# Fitting a minibinder to the helices of ribosomal protein uL29

How do you grip a surface where oily and charged side chains sit side by side? The helical site on our target, bacterial large ribosomal subunit protein uL29, mixes phenylalanines and leucines with glutamates, lysine, arginine and histidine. Covering nonpolar groups is generally favorable, while taking water away from their polar neighbors has a price.

Target sequence: MKLKEFREQTSEELKKQLEETHQELFNLRFRLSTKQLVNHREVRRVKRKIARLETLLTERELGIR

Starting minibinder, 89 residues: SEEEENERIMEASREMFAAFRRRDGREVLRKAKEVLDAAERRGDRAFELELIRALLRIMRSVVRRKVLTGYPEEILEELERREEEVERQ

Computed backbone of the complex, before any changes:
Amino acid sequence: MKLKEFREQTSEELKKQLEETHQELFNLRFRLSTKQLVNHREVRRVKRKIARLETLLTERELGIR
Amino acid sequence: SEEEENERIMEASREMFAAFRRRDGREVLRKAKEVLDAAERRGDRAFELELIRALLRIMRSVVRRKVLTGYPEEILEELERREEEVERQ
Repeated sequence: MKLKEFREQTSEELKKQLEETHQELFNLRFRLSTKQLVNHREVRRVKRKIARLETLLTERELGIR
Repeated sequence: SEEEENERIMEASREMFAAFRRRDGREVLRKAKEVLDAAERRGDRAFELELIRALLRIMRSVVRRKVLTGYPEEILEELERREEEVERQ
């Protein structure tokens, strides 16, 4: 998702995406732990998305953006 | 069997995340316990600890962001208690 699309969303929508993205990461990590094939690019993408969502939510809590 | 417990973990985790979306903290706690009970039944301490820590990472993020209302501290307390128990072994 592009930065512009993130900035157009409400804090509640960002929190929902954070929750959904955490579920995605949990599923990927569980597949790794049970020796299933995992696309490492997907793991990195999901981790980056979480980090971006966390940054945006922090900025909104502080009134910056 | 190990496969049966893995299936229980996956199903309980899906239900846990569905309860998250409903903001049903009591059901999140119930399903988190089911996930961890199944992980414990597998008998692999490293796997169990890894799973507890994955859930802690999620719950700390969610509680910090006030995404989940209801019983957020109880969920963290249960996960932390289980982490300590496994580490003591």

The binder faces the site mainly with helices 1 and 3. Each trial swaps binder residues in the best design so far, called the baseline. All structures and outcomes here come from computation, not from experiment.

## 1. Ile9→Arg

Q: Does Ile9→Arg damage binding to the target?

A: It does; predicted binding suffers greatly. Ile9, in helix 1, rests against target Phe30, whereas arginine leaves no reliable model of the complex. A charged side chain may be a poor partner for that ring.

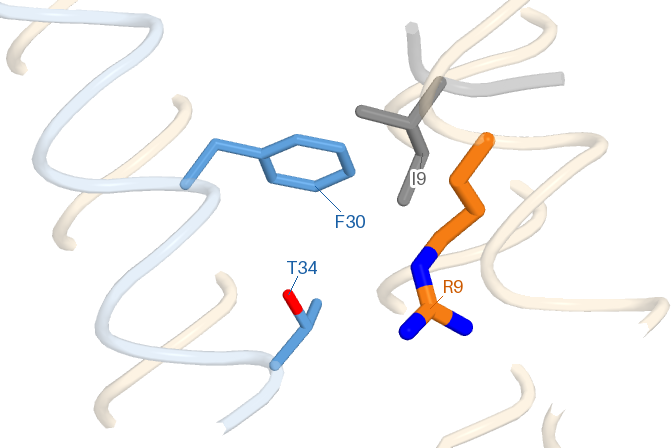
Ile9→Arg near target Phe30 and Thr34, with the old side chain gray, the new one orange and target residues blue. The close-ups each come from a single predicted structure, whose polar contacts are dashed; the text follows the consensus of the predictions, so the two can differ.

## 2. Val62→Leu

Q: Is the Val62→Leu variant an improvement or a regression?

A: A predicted improvement. Valine at this helix 3 position makes no lasting contact, but leucine reaches target Leu18, Glu19 and His22. Binder Arg65 also gains contact with target Leu18. The added packing apparently outweighs a lost salt bridge between binder Arg23 and target Glu19. Leu62 joins the baseline.

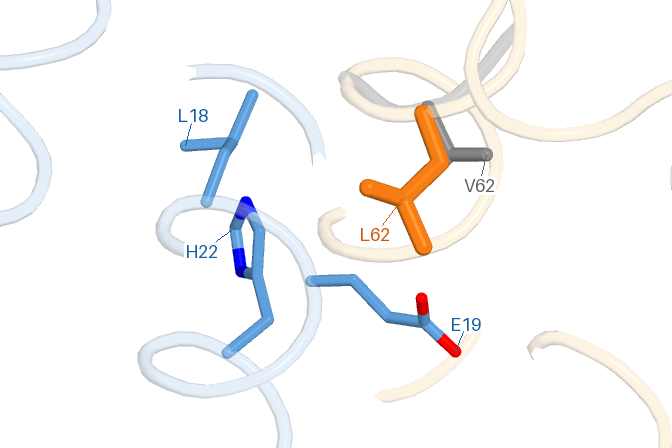
Val62→Leu with target Leu18, Glu19 and His22.

## 3. Phe47→Ile + Leu51→Glu

Q: Suppose Phe47→Ile + Leu51→Glu are introduced. What happens to binding?

A: It is predicted to weaken. In helix 3, Phe47 lies against target Phe30 and Ser33, which isoleucine only grazes. Leu51 meets target Phe26, while glutamate shifts to Phe30. Thinner nonpolar cover for these rings may explain the decline despite new contacts elsewhere, though neither swap can be blamed alone.

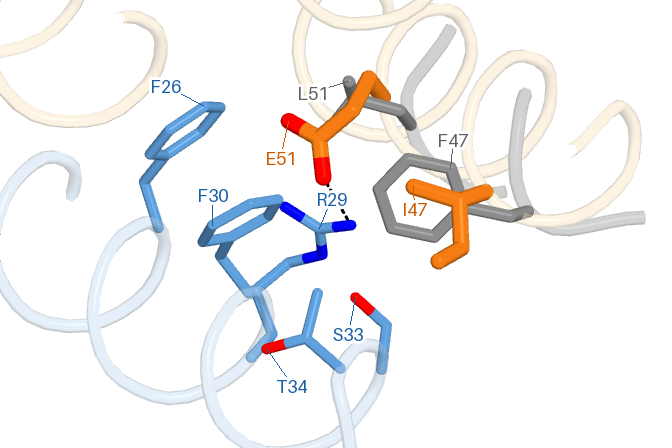
Phe47→Ile + Leu51→Glu with target Phe26, Arg29, Phe30, Ser33 and Thr34.

## 4. Arg65→His

Q: Is the Arg65→His variant a stronger binder?

A: Yes, stronger in the prediction. Arg65, in helix 3, forms salt bridges with target Glu54 and Glu61, plus several hydrogen bonds. Histidine instead packs against both glutamates, hydrogen-bonds to Glu61 and stays against target Leu18, Leu57 and Thr58. A compact ring may fit here with less loss of freedom than a flexible arginine. His65 is carried forward.

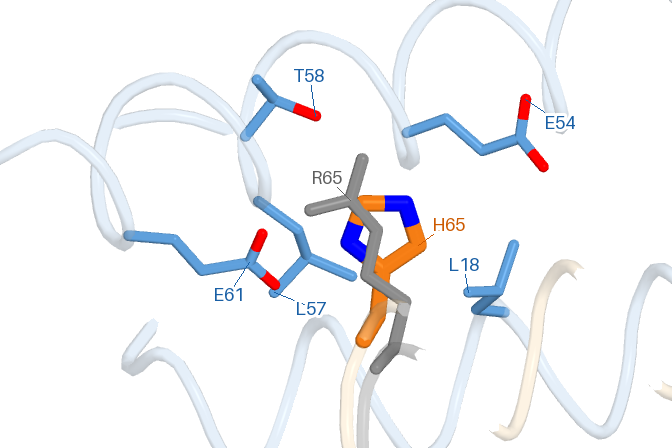
Arg65→His with target Leu18, Glu54, Leu57, Thr58 and Glu61.

## 5. Ser61→Trp

Q: Does Ser61→Trp hurt binding?

A: Yes, it badly hurts predicted binding. Ser61, in helix 3, hydrogen-bonds to target His22 and Glu54. With tryptophan, the binder cannot be placed with confidence. The bulky ring probably overfills a space suited to a small hydroxyl.

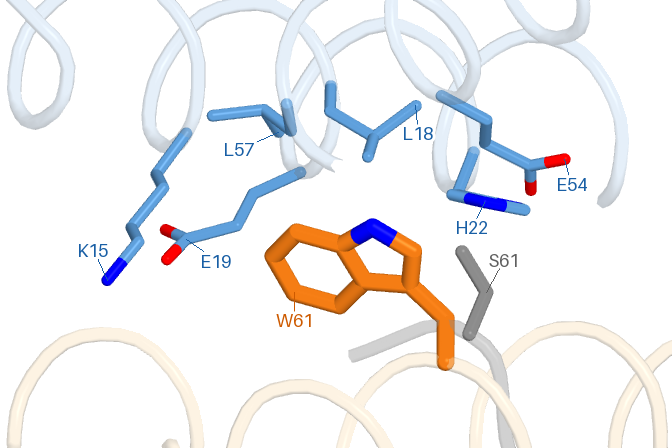
Ser61→Trp among target residues including Leu18, His22 and Glu54.

## 6. Met10→Gln

Q: Does Met10→Gln reduce binding?

A: No, predicted binding holds. Both side chains reach from helix 1 to target Phe30, suggesting that a polar residue of similar length can serve here. The baseline keeps methionine.

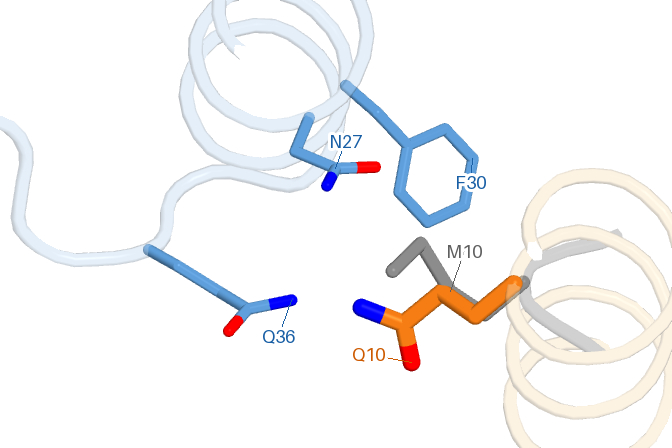
Met10→Gln with target Asn27, Phe30 and Gln36.

## 7. Leu55→Tyr + Arg64→Pro

Q: Is binding damaged by Leu55→Tyr + Arg64→Pro?

A: It is; modelled binding suffers severely. Tyrosine keeps leucine's contact with target Phe26, but proline gives up arginine's salt bridge to target Glu54. Binder His65 also slips off target Leu18 and Glu54. Proline may distort helix 3, or tyrosine may crowd the interface; this pair cannot separate the two.

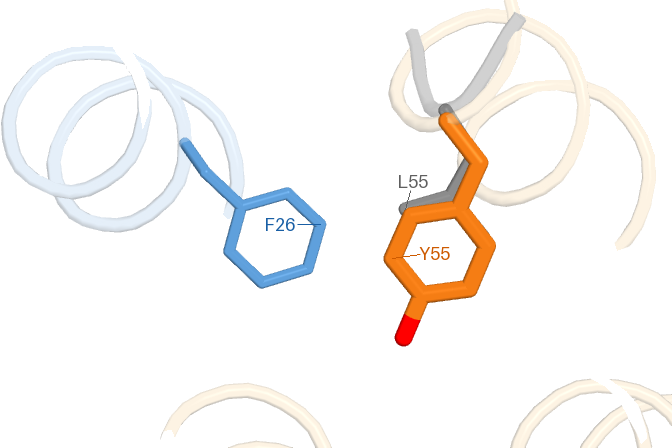
Leu55→Tyr beside target Phe26.

## 8. Phe20→Ile + Ala54→Gln

Q: Is Phe20→Ile + Ala54→Gln an improvement or a regression over the baseline?

A: A computed improvement. In helix 1, isoleucine touches target Glu19 just as phenylalanine does. In helix 3, glutamine reaches target Arg29, where alanine has no stable contact. That extra reach could help, but the credit belongs to the pair, and both enter the baseline.

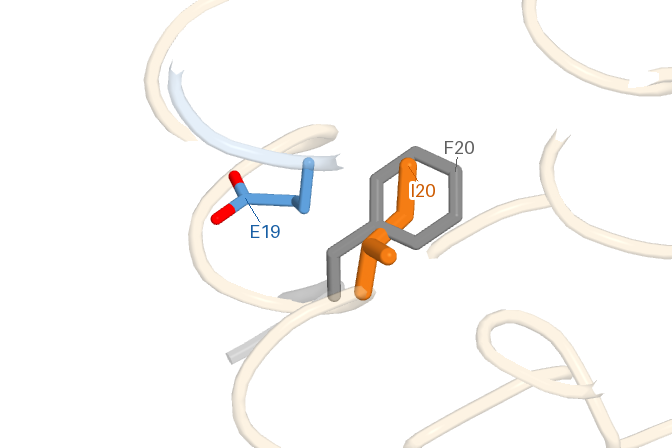
Phe20→Ile beside target Glu19.

## 9. Val63→Ile

Q: Suppose the binder carries Val63→Ile. How does binding respond?

A: Little change is predicted. Neither residue at this helix 3 position consistently touches the target, so the extra carbon presumably has nothing to grip. Valine stays.

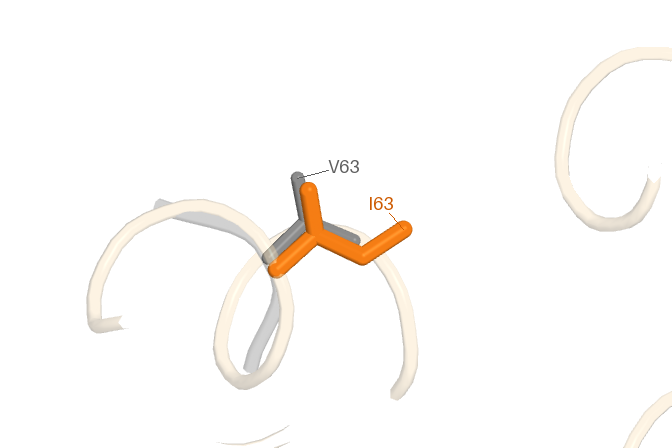
Val63→Ile, with no target residue close enough to draw.

## 10. Phe17→Tyr + Leu51→Asp

Q: Does Phe17→Tyr + Leu51→Asp make a stronger binder?

A: No, it is predicted to be far weaker. Phe17, in helix 1, spans target Glu19, His22, Gln23 and Phe26; tyrosine keeps all but Phe26. Aspartate only brushes that same ring, which binder Leu51 covers. Uncovering it from two sides, with a charge nearby, plausibly explains the combined loss.

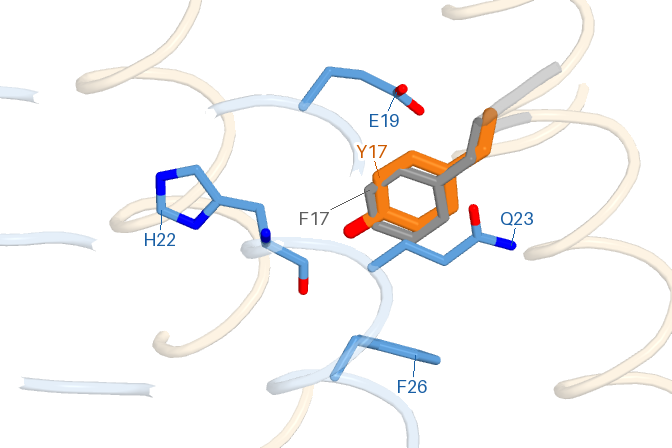
Phe17→Tyr with target Glu19, His22, Gln23 and Phe26.

## 11. Ile58→Glu

Q: Does Ile58→Glu hurt binding?

A: No, computed binding is essentially unchanged. Ile58, in helix 3, lies against target His22 and Phe26. Glutamate keeps both contacts, adds target Leu25, and hydrogen-bonds to His22 and the Phe26 backbone. These bonds may offset the cost of partly burying a charge. The baseline retains isoleucine.

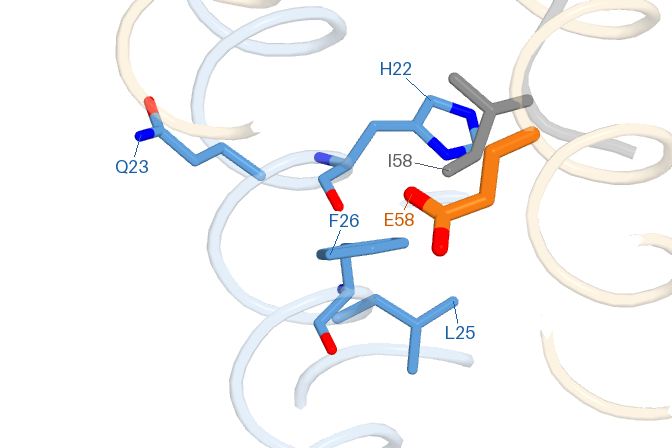
Ile58→Glu with target His22, Gln23, Leu25 and Phe26.

## 12. Asn6→Asp

Q: Does Asn6→Asp reduce binding to the target?

A: No, binding is expected to hold. Both residues touch target Phe30 from early in helix 1. Their shapes are nearly identical, and the new charge may remain exposed to water. The swap is not kept.

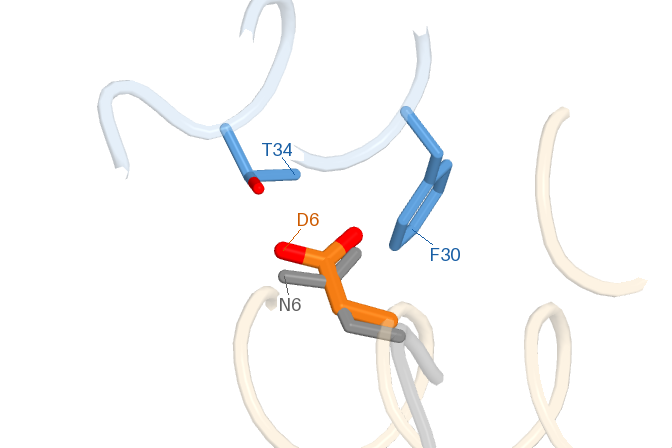
Asn6→Asp with target Phe30 and Thr34.

## 13. Phe17→Arg

Q: Does Phe17→Arg damage binding?

A: It does; predicted binding suffers. Arginine touches and hydrogen-bonds to target Gln23 but loses phenylalanine's contacts with target Glu19, His22 and Phe26. The polar bond seems a poor trade for the ring's broad coverage.

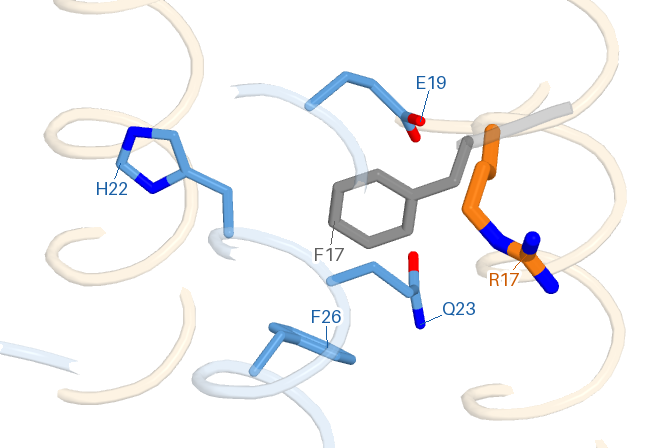
Phe17→Arg with target Glu19, His22, Gln23 and Phe26.

## 14. Lys66→Gly

Q: In terms of binding, is Lys66→Gly an improvement or a regression?

A: Neither; it is predicted to perform on par. This loop position only skims target Lys15 with either residue, so its side chain probably contributes little. The baseline is unchanged.

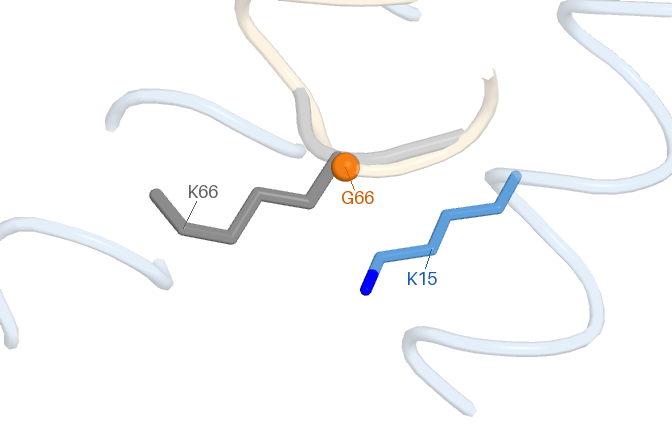
Lys66→Gly near target Lys15.

## 15. Ile9→Leu + Leu62→Tyr

Q: Suppose Ile9→Leu + Leu62→Tyr go in together. What happens to binding?

A: It is expected to weaken. Leu9 preserves the contact with target Phe30. Tyr62 still meets target Glu19 and His22 and hydrogen-bonds to the Glu19 backbone, but both it and binder His65 lose target Leu18. That lost nonpolar packing is a plausible cause, although neither swap is tested alone.

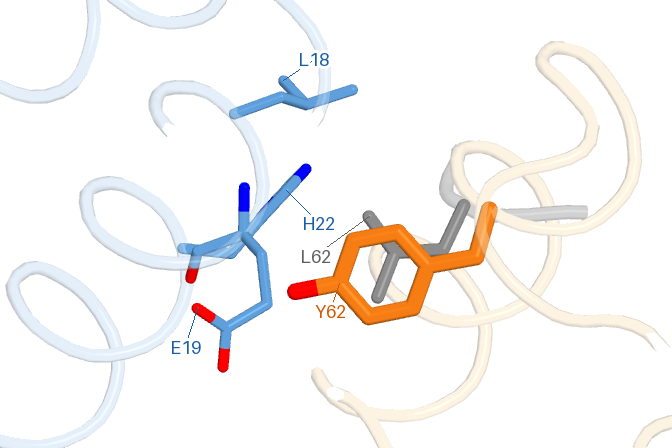
Leu62→Tyr with target Leu18, Glu19 and His22.

## 16. Phe17→Tyr + Leu62→Pro

Q: Is the Phe17→Tyr + Leu62→Pro variant a stronger binder?

A: No, it is modelled as much weaker. This time tyrosine keeps target Phe26 and loses Glu19. Proline holds none of leucine's contacts, and binder Ile58 and Ser61 both let go of target His22. Proline lacks the backbone hydrogen-bond donor that helices rely on, so it may disturb helix 3, though tyrosine could contribute too.

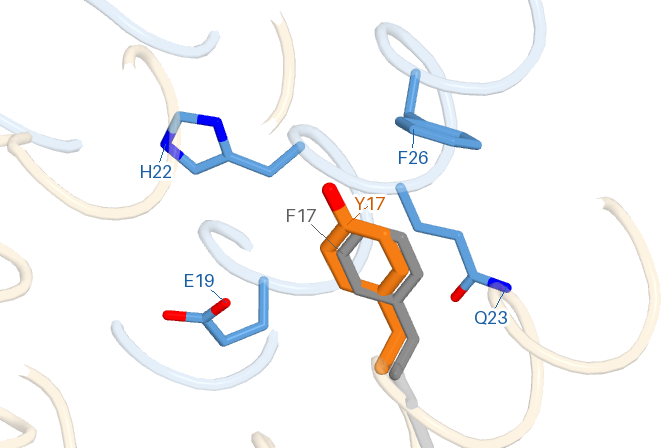
Phe17→Tyr beside target Glu19, His22, Gln23 and Phe26.

## The best design

The top-ranked variant carries Phe20→Ile + Ala54→Gln + Val62→Leu + Arg65→His. Its predicted binding is far better than the starting design's, and its interface is modelled with confidence.

Final sequence: SEEEENERIMEASREMFAAIRRRDGREVLRKAKEVLDAAERRGDRAFELELIRQLLRIMRSLVRHKVLTGYPEEILEELERREEEVERQ

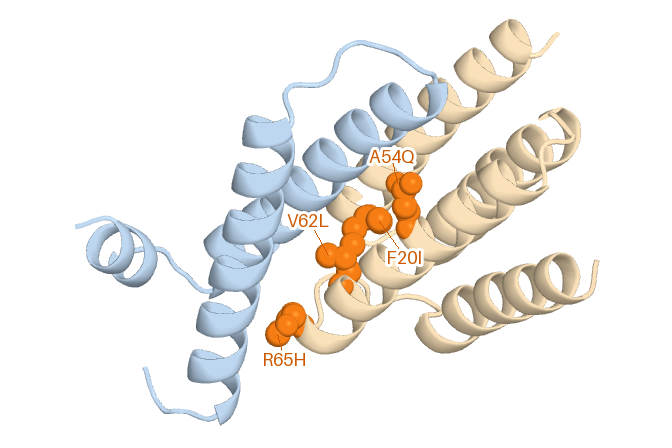
The whole final complex, with the target pale blue, the binder pale orange and side chains that differ from the start as orange spheres.

## What this target wants

The predictions favor nonpolar cover for the target's two phenylalanines. Binder Ile9 and Phe47 meet target Phe30, while binder Phe17, Leu51, Leu55 and Ile58 gather around target Phe26. Polar residues are tolerated at binder positions 6, 10 and 58, where the replacements tried preserve the packing.

Further along helix 3, the models favor a close fit: a small hydrogen-bonding Ser61 between target His22 and Glu54, a Leu62 long enough to reach target Leu18, and a compact His65 in place of arginine. Binder Ile20 and Gln54, facing target Glu19 and Arg29, are favored as a pair. The swaps tried at binder positions 63 and 66 matter little.

The predictions argue against arginine at binder positions 9 and 17 and great bulk at 61. More tentatively, because the evidence comes from paired swaps, they disfavor an acidic residue at 51, tyrosine at 62 and proline within helix 3.